# A helical minibinder against an Alcanivoracaceae effector binding protein

A tryptophan on one of the target's helices, with binder side chains clustered around its ring, is the most distinctive residue of this site. The target is a transcription activator effector binding protein from Alcanivoracaceae, or possibly one domain of it, and the binder has 63 residues and two helices.

Target sequence: MTEPRVVKQPGRIIAGIQIRTSNELEMRPDDARIPRLWQSFESEKLNEVIPDKAAGSPVYGVYTEYSNGVDGEYSVLAGVEVTDEAKVPEDYVTAVLNAGDYLVFEGQGQLDKIVPETWARVWAYFESADAPERTFETDYEIYESTDKVTLYVGIR

Starting binder sequence: NNKEQVELTIGILAGATFIAVDYYAFKAAKEGKAEEVKEEVEEIKEKYMEVLEELIEEFLEQQ

A model of the two together, with the target as the first chain:
Amino acid sequence: MTEPRVVKQPGRIIAGIQIRTSNELEMRPDDARIPRLWQSFESEKLNEVIPDKAAGSPVYGVYTEYSNGVDGEYSVLAGVEVTDEAKVPEDYVTAVLNAGDYLVFEGQGQLDKIVPETWARVWAYFESADAPERTFETDYEIYESTDKVTLYVGIR
Amino acid sequence: NNKEQVELTIGILAGATFIAVDYYAFKAAKEGKAEEVKEEVEEIKEKYMEVLEELIEEFLEQQ
């Protein structure tokens, strides 16, 4: 198994729409909020219409405000990078991706399969005694193409 | 390109739909309970397939 690489990332500002949820809530199809979040992202054309979008920004999925790691509540923001928070209308939510160290996990293939599979690789990796500690401050997904996801997982 | 953007978002939506149930299955497997929850996981995934189809249909109708 190839060990994921550690990369240092700068702070970034991501603007979009946000929901609050938990894995317990998301496991119940009638209550799940993440699927509707992404439906709204596309129906509102946010990849195209968010002002001050940074040139070449991929689509971001941002996980923040963890109340108890993976087992608690967290916020999910679907958005794009912007360069100046002050230029973003108040109707959008912004999140600051913490500058710091991240473990990088890449998945390639059909997105409906590789997105959950890549997260499963994250969970399995952090079961190892050799794994660094997750920060649970900001974690994010980037989508650069229709067949690739890259996960950035914050570590101490 | 609008077609490529739509394909991307459908892929993200579909992938995101299964993250939580896969985490539940992962936790169960870690506890030695994978067989115990197998039917429950399959049932949840089938219900999610129905929800996913409806969300995609709604989205495409808005295009």
């Amino acid at each position: 198994m190839t060990e994921p690489r550690v990369v240092k990332q700068p702070g970034r500002i991501i603007a979009g729409i946000q929901i609050r949820t938990s894995n317990e809530l998301e496991m119940r199809p009638d209550d799940a909020r993440i699927p509707r979040l992404w439906q709204s992202f596309e129906s509102e054309k946010l990849n195209e219409v968010i002002p001050d979008k940074a040139a070449g920004s991929p689509v971001y999925g941002v996980y923040t405000e963890y109340s108890n790691g993976v087992d608690g509540e967290y916020s999910v923001l679907a958005g794009v990078e912007v360069t100046d928070e002050a230029k973003v209308p108040e109707d959008y939510v912004t999140a600051v991706l913490n500058a710091g160290d991240y473990l990088v996990f890449e998945g390639q293939g059909q997105l409906d399969k590789i997105v959950p599979e890549t997260w499963a690789r994250v969970w399995a990796y952090f079961e190892s005694a050799d794994a660094p500690e997750r920060t649970f401050e900001t974690d994010y997904e980037i989508y650069e193409s229709t067949d690739k996801v890259t996960l950035y997982v914050g570590i101490r | 390109n609008n077609k490529e953007q739509v394909e991307l978002t459908i892929g993200i939506l579909a992938g995101a739909t299964f993250i939580a149930v896969d985490y539940y299955a992962f936790k169960a497997a870690k506890e030695g309970k994978a067989e115990e929850v197998k039917e429950e996981v399959e049932e949840i995934k089938e219900k999610y397939m129905e929800v996913l189809e409806e969300l995609i249909e709604e989205f495409l109708e808005q295009q």

All structures and binding effects described here are computed, not measured. Binder helix 1 meets that tryptophan, target W123, along with W38 and the T146 loop, while helix 2 lies along target P29, P35 and Q39. Each variant is compared with the parent sequence, the best design up to that point, and replaces it only if predicted to bind better.

## The polar edge at Q39 and E42

Binder E58 forms a salt bridge with target R36 and a hydrogen bond with Q39. The E58Y variant shows essentially unchanged predicted binding. The tyrosine loses both interactions but rests against Q39, which may compensate.

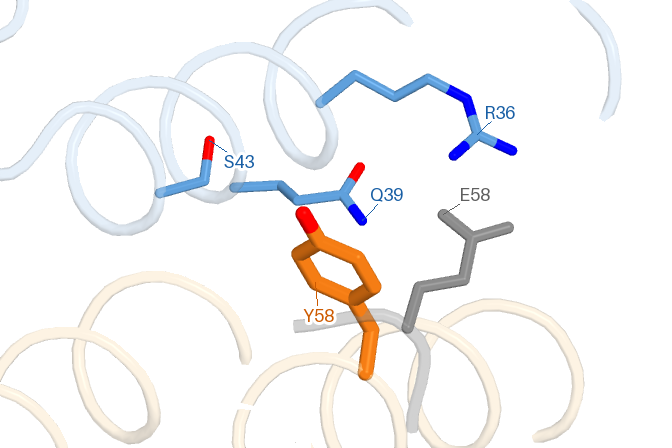
E58Y, with the old side chain gray, the new one orange and target R36, Q39 and S43 blue. Each close-up shows one of several predicted models, with close polar atoms joined by dashes; the discussion ignores those that don't recur across predictions.

T9R replaces a threonine hydrogen-bonded to target E42. This form of the binder is predicted to grip less tightly. Arginine makes a salt bridge with E42, but binder Q5 loses its packing against target N47. The charge pair may not repay the cost of ordering a long, flexible side chain.

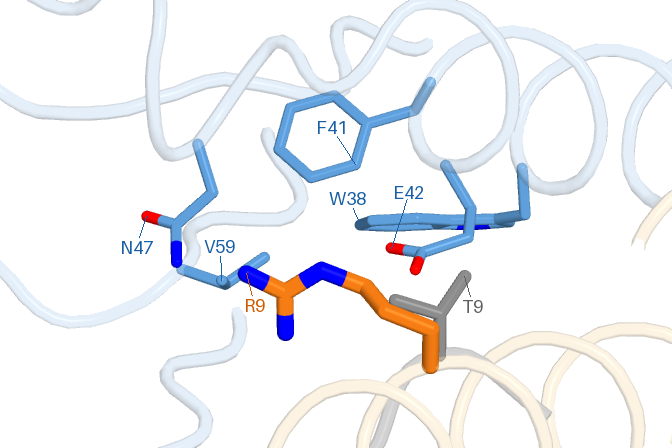
T9R beside target W38, F41, E42, N47 and V59.

## The surface from V70 to W38

F18V+Y23V shrinks two aromatic residues, F18 against target P116 and Y23 against target V70 and W123. Its computed effect is to weaken binding greatly. The valines still reach P116 and W123 respectively, but the V70 contact disappears and binder D22 leaves W123. Lost aromatic surface is a likely cause, although neither mutation is isolated.

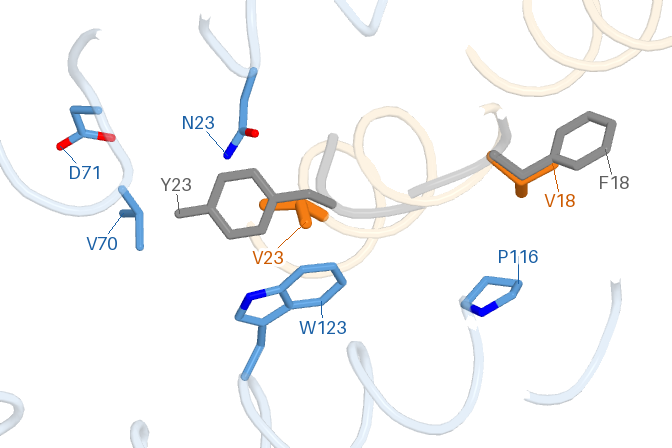
F18V+Y23V among target N23, V70, D71, P116 and W123.

V21Q+Y23M changes the same tyrosine and a valine that grazes target M27. Given this pair, the model expects diminished binding. Q21 remains peripheral, and M23 meets W123 but not V70. Binder F18 and A20 also lose contact with target P116 and N23, respectively. Both Y23 variants suggest that the ring matters for spanning V70 and W123.

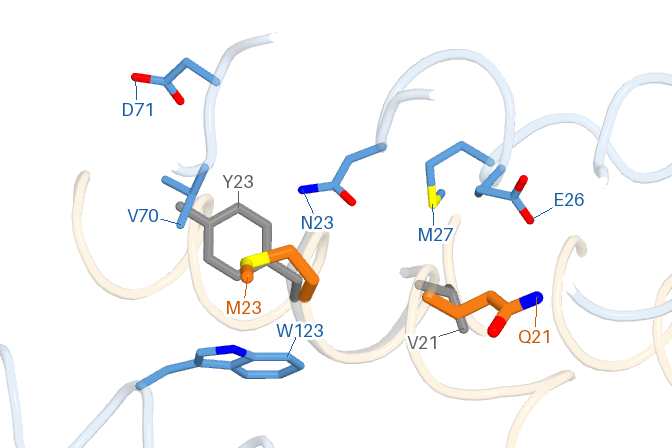
V21Q+Y23M near target N23, E26, M27, V70 and W123.

L13P+I44T alters a leucine against target W38 and an isoleucine against target M27 and P29. Judged against the parent sequence, the modelled hold is far looser. Both positions keep their partners, but binder L55 and E58 lose hydrogen bonds to target Q39. Proline, which lacks a backbone amide hydrogen, plausibly distorts helix 1, though T44 may contribute.

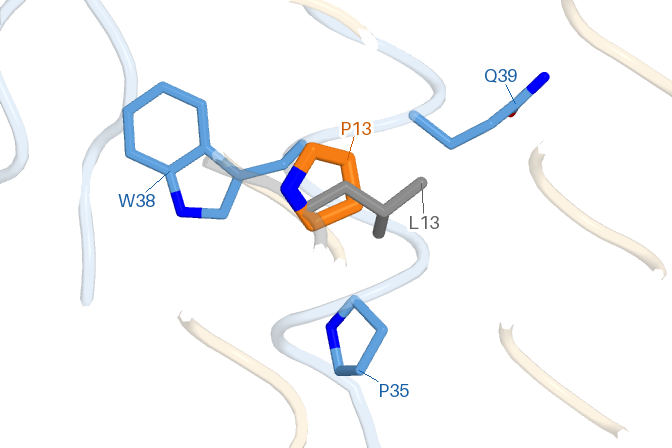
L13P beside target P35, W38 and Q39.

G15W+Y48L replaces a glycine skimming target L111, D112, V115 and P116, and a tyrosine that contacts target P29 and A32 and hydrogen-bonds to the E26 backbone. Binding is expected to stay about level with the parent sequence. W15 lies against target V115, P116 and E141 and hydrogen-bonds to Y143, whereas L48 keeps only P29. Gains and losses may cancel, since binder F18 and I19 also give up contacts.

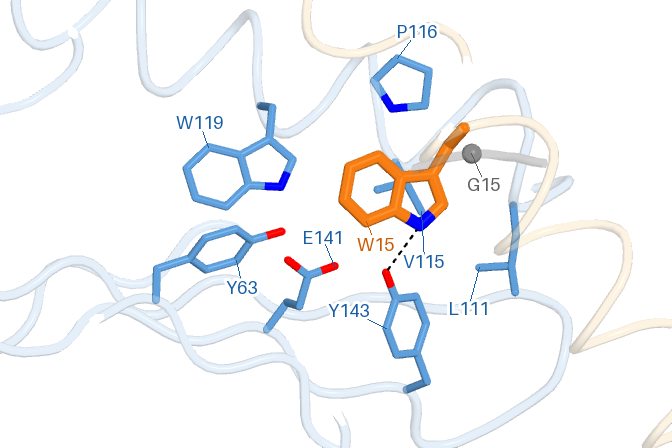
G15W among target Y63, V115, P116, W119, E141 and Y143.

## The flanks of W123 and P35

D22G+I44V trims an aspartate against target W123 and the isoleucine against target M27 and P29. The variant shows much the same predicted binding. G22 scarcely reaches W123 and V44 retains both partners, suggesting that the removed atoms contribute little.

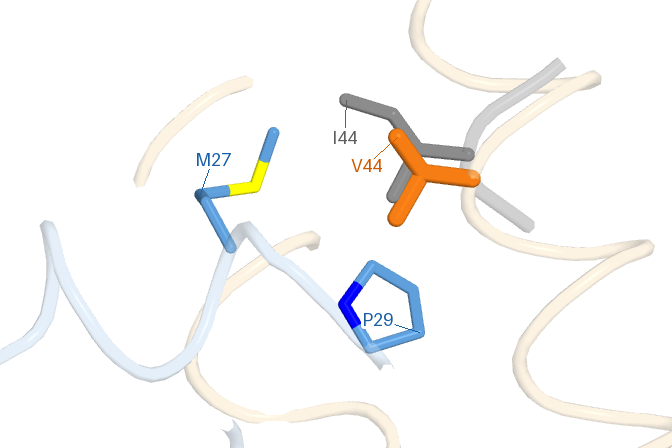
I44V beside target M27 and P29.

G11A+F26Y enlarges a glycine near target L111 and D112, and a phenylalanine lying on target W123, A124 and E127. The resulting binder is predicted to grip less tightly. A11 now contacts L111, while Y26 trades E127 packing for a hydrogen bond to the W123 backbone. Crowding at position 11 is possible, but the contacts do not settle the cause.

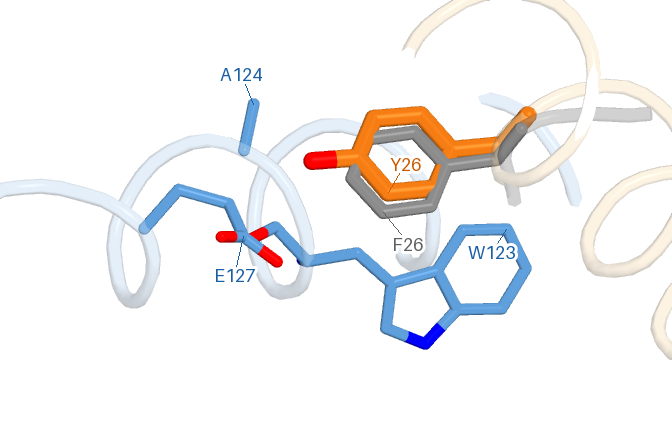
F26Y against target W123, A124 and E127.

T17S removes a methyl group from a residue that only brushes target P35. Its predicted effect is to strengthen binding, and this variant becomes the parent sequence. Serine touches P35 just as lightly, but binder V51 gains contact with target P29. The smaller residue may let the helices settle more favorably.

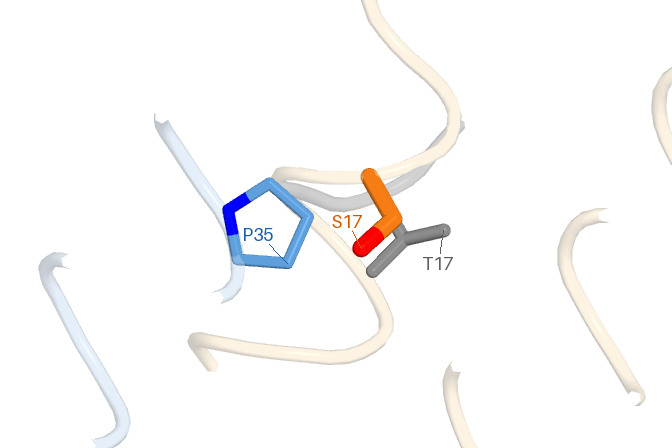
T17S beside target P35.

G15L+F26N changes the glycine near target V115 and the phenylalanine on W123, A124 and E127. Here the model expects greatly diminished binding. L15 contacts target V115 and Y143, whereas N26 hardly reaches W123, and binder I19, V21 and D22 lose contacts. Because tryptophan is tolerated at position 15 alongside Y48L, the missing F26 ring is the likelier cause, though leucine could also fit poorly.

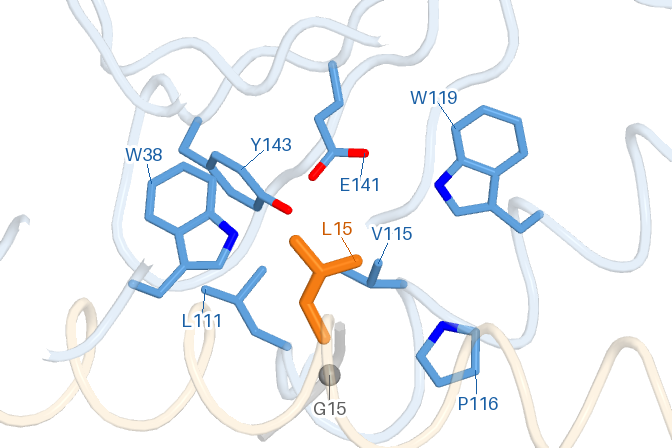
G15L among target W38, L111, V115, W119 and Y143.

## The T146 loop and the helix 2 face

L8Q+Y48L replaces a leucine against target T146 and the tyrosine contacting target E26, P29 and A32. Relative to the parent sequence, the computed hold is firmer, and both mutations are carried forward. Q8 hydrogen-bonds to the backbone of target Y143 and S145 and lies against S145 and T146. L48 keeps P29, and binder L52 gains target P35. An amide plausibly suits the available backbone groups, but either mutation could supply the gain.

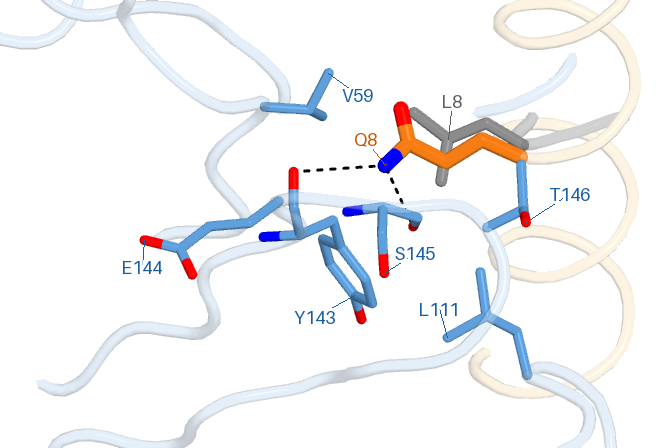
L8Q beside target Y143, E144, S145 and T146.

A14I+F59I changes an alanine against target D112 and a phenylalanine that now rests on target E42 and S43. Binding is expected to increase, so both mutations join the parent sequence. I14 keeps D112, I59 contacts target Q39 and E42, and binder S17 closes onto target P35. Better shape complementarity is a reasonable inference, without crediting either isoleucine alone.

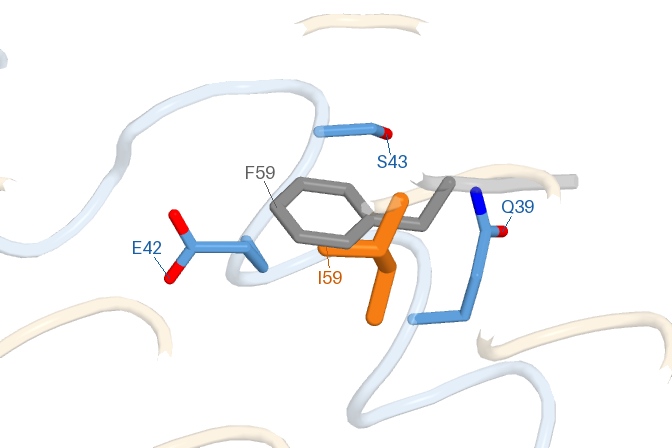
F59I against target Q39, E42 and S43.

Q8I+L48M exchanges the glutamine bonded to the target backbone and the leucine on target P29. The variant shows roughly unchanged predicted binding. I8 loses the hydrogen bonds but contacts target L111, S145 and T146, while M48 keeps P29. Nonpolar packing may stand in for the polar interactions.

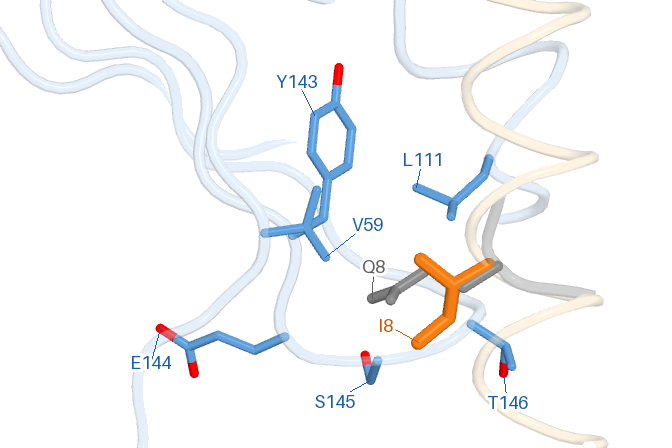
Q8I near target L111, Y143, S145 and T146.

Q8M+F26Y alters that glutamine and the phenylalanine on target W123, A124 and E127. In the model, this form grips about as tightly as the parent sequence. M8 reaches target V59, Y143, S145 and T146, and Y26 keeps the ring's contacts while hydrogen-bonding to E127. Tyrosine thus appears acceptable, which points toward G11A as the liability in G11A+F26Y.

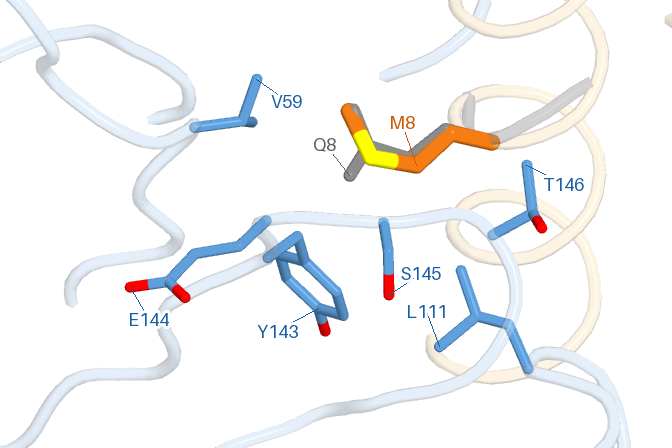
Q8M near target V59, Y143, S145 and T146.

Q8L+Q62N restores leucine beside the target loop and shortens a glutamine resting on target S43. The pair is predicted to leave binding much as it is. L8 contacts only T146, and N62 has no consistent partner. The Q8 hydrogen bonds therefore seem dispensable, and Y48L may have contributed to the earlier gain.

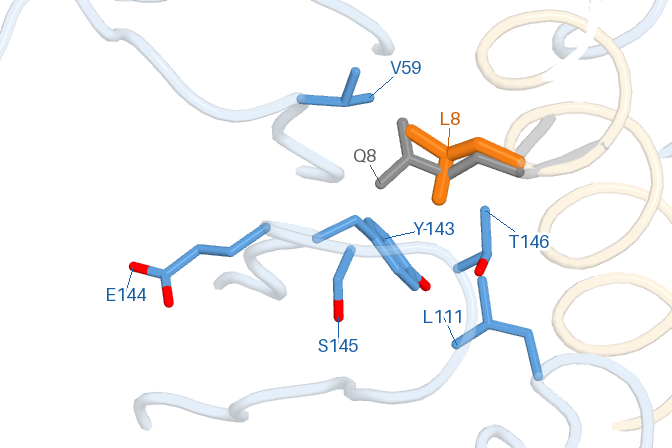
Q8L near target Y143, E144, S145 and T146.

## The helix bearing P35 and W38

S17N+V21L enlarges the serine on target P35 and the valine at the fringe of target M27. With these mutations, the model expects diminished binding. Both positions keep similar contacts, but binder D22 loses target P116. A preference for a very small residue at position 17 would fit both this result and T17S, although V21L may share responsibility.

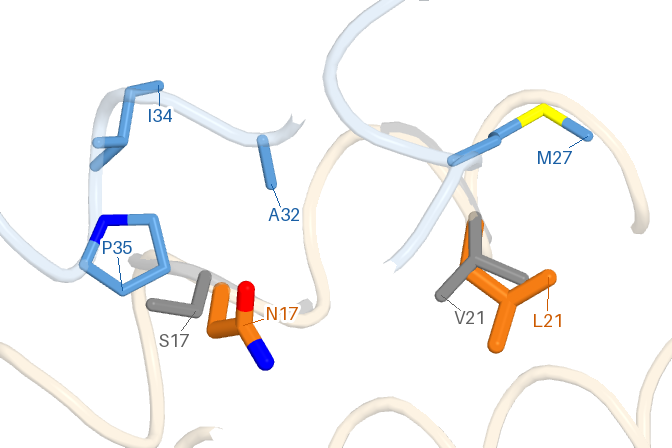
S17N+V21L beside target M27, A32, I34 and P35.

I12L rearranges the branching of a side chain against target W38 and Y143. The modelled hold is neither clearly firmer nor looser than that of the parent sequence. Leucine keeps both aromatic partners. Binder G11 and Q62 gain hydrogen bonds while Q8 loses its bond to Y143, so these small shifts probably balance.

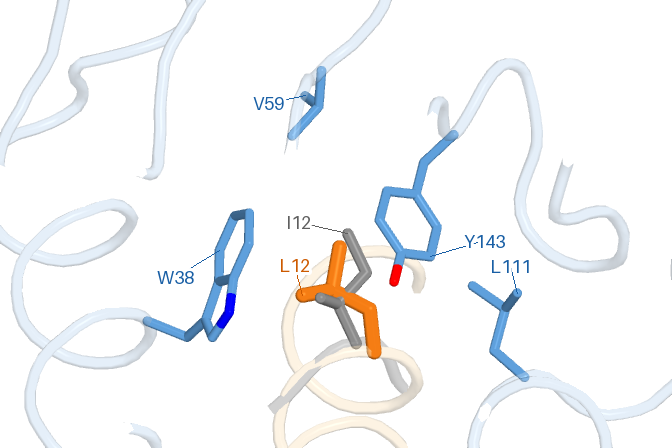
I12L among target W38, V59, L111 and Y143.

## The assembled interface

The best design carries L8Q+A14I+T17S+Y48L+F59I and is predicted to bind far better than the starting sequence, with a confidently modelled interface.

Final binder sequence: NNKEQVEQTIGILIGASFIAVDYYAFKAAKEGKAEEVKEEVEEIKEKLMEVLEELIEEILEQQ

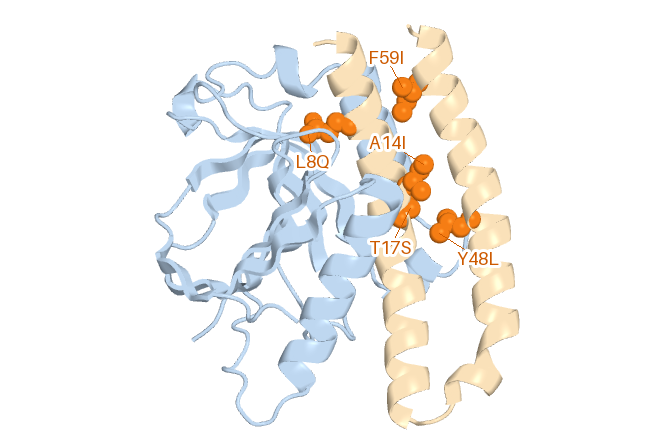
The final complex, with the target pale blue, the binder pale orange and side chains that differ from the start as orange spheres.

The predictions favor an unbroken helix 1 that sets aliphatic residues against the target's aromatic ones: isoleucine or leucine at position 12 on W38 and Y143, L13 on W38, and I19 on W119 and W123. They also favor binder rings around target W123, with tyrosine at position 23 reaching V70 and phenylalanine or tyrosine at 26. Serine suits binder position 17, and threonine suits position 9. Isoleucines at 14 and 59 are favored as a pair, and leucine or methionine at 48 covers target P29. Binder positions 8, 22, 58 and 62 appear more permissive.

The predictions argue against arginine at position 9 and, on the less direct evidence of paired mutations, against proline at 13, larger side chains at 11 or 17, and loss of the ring at 23 or 26.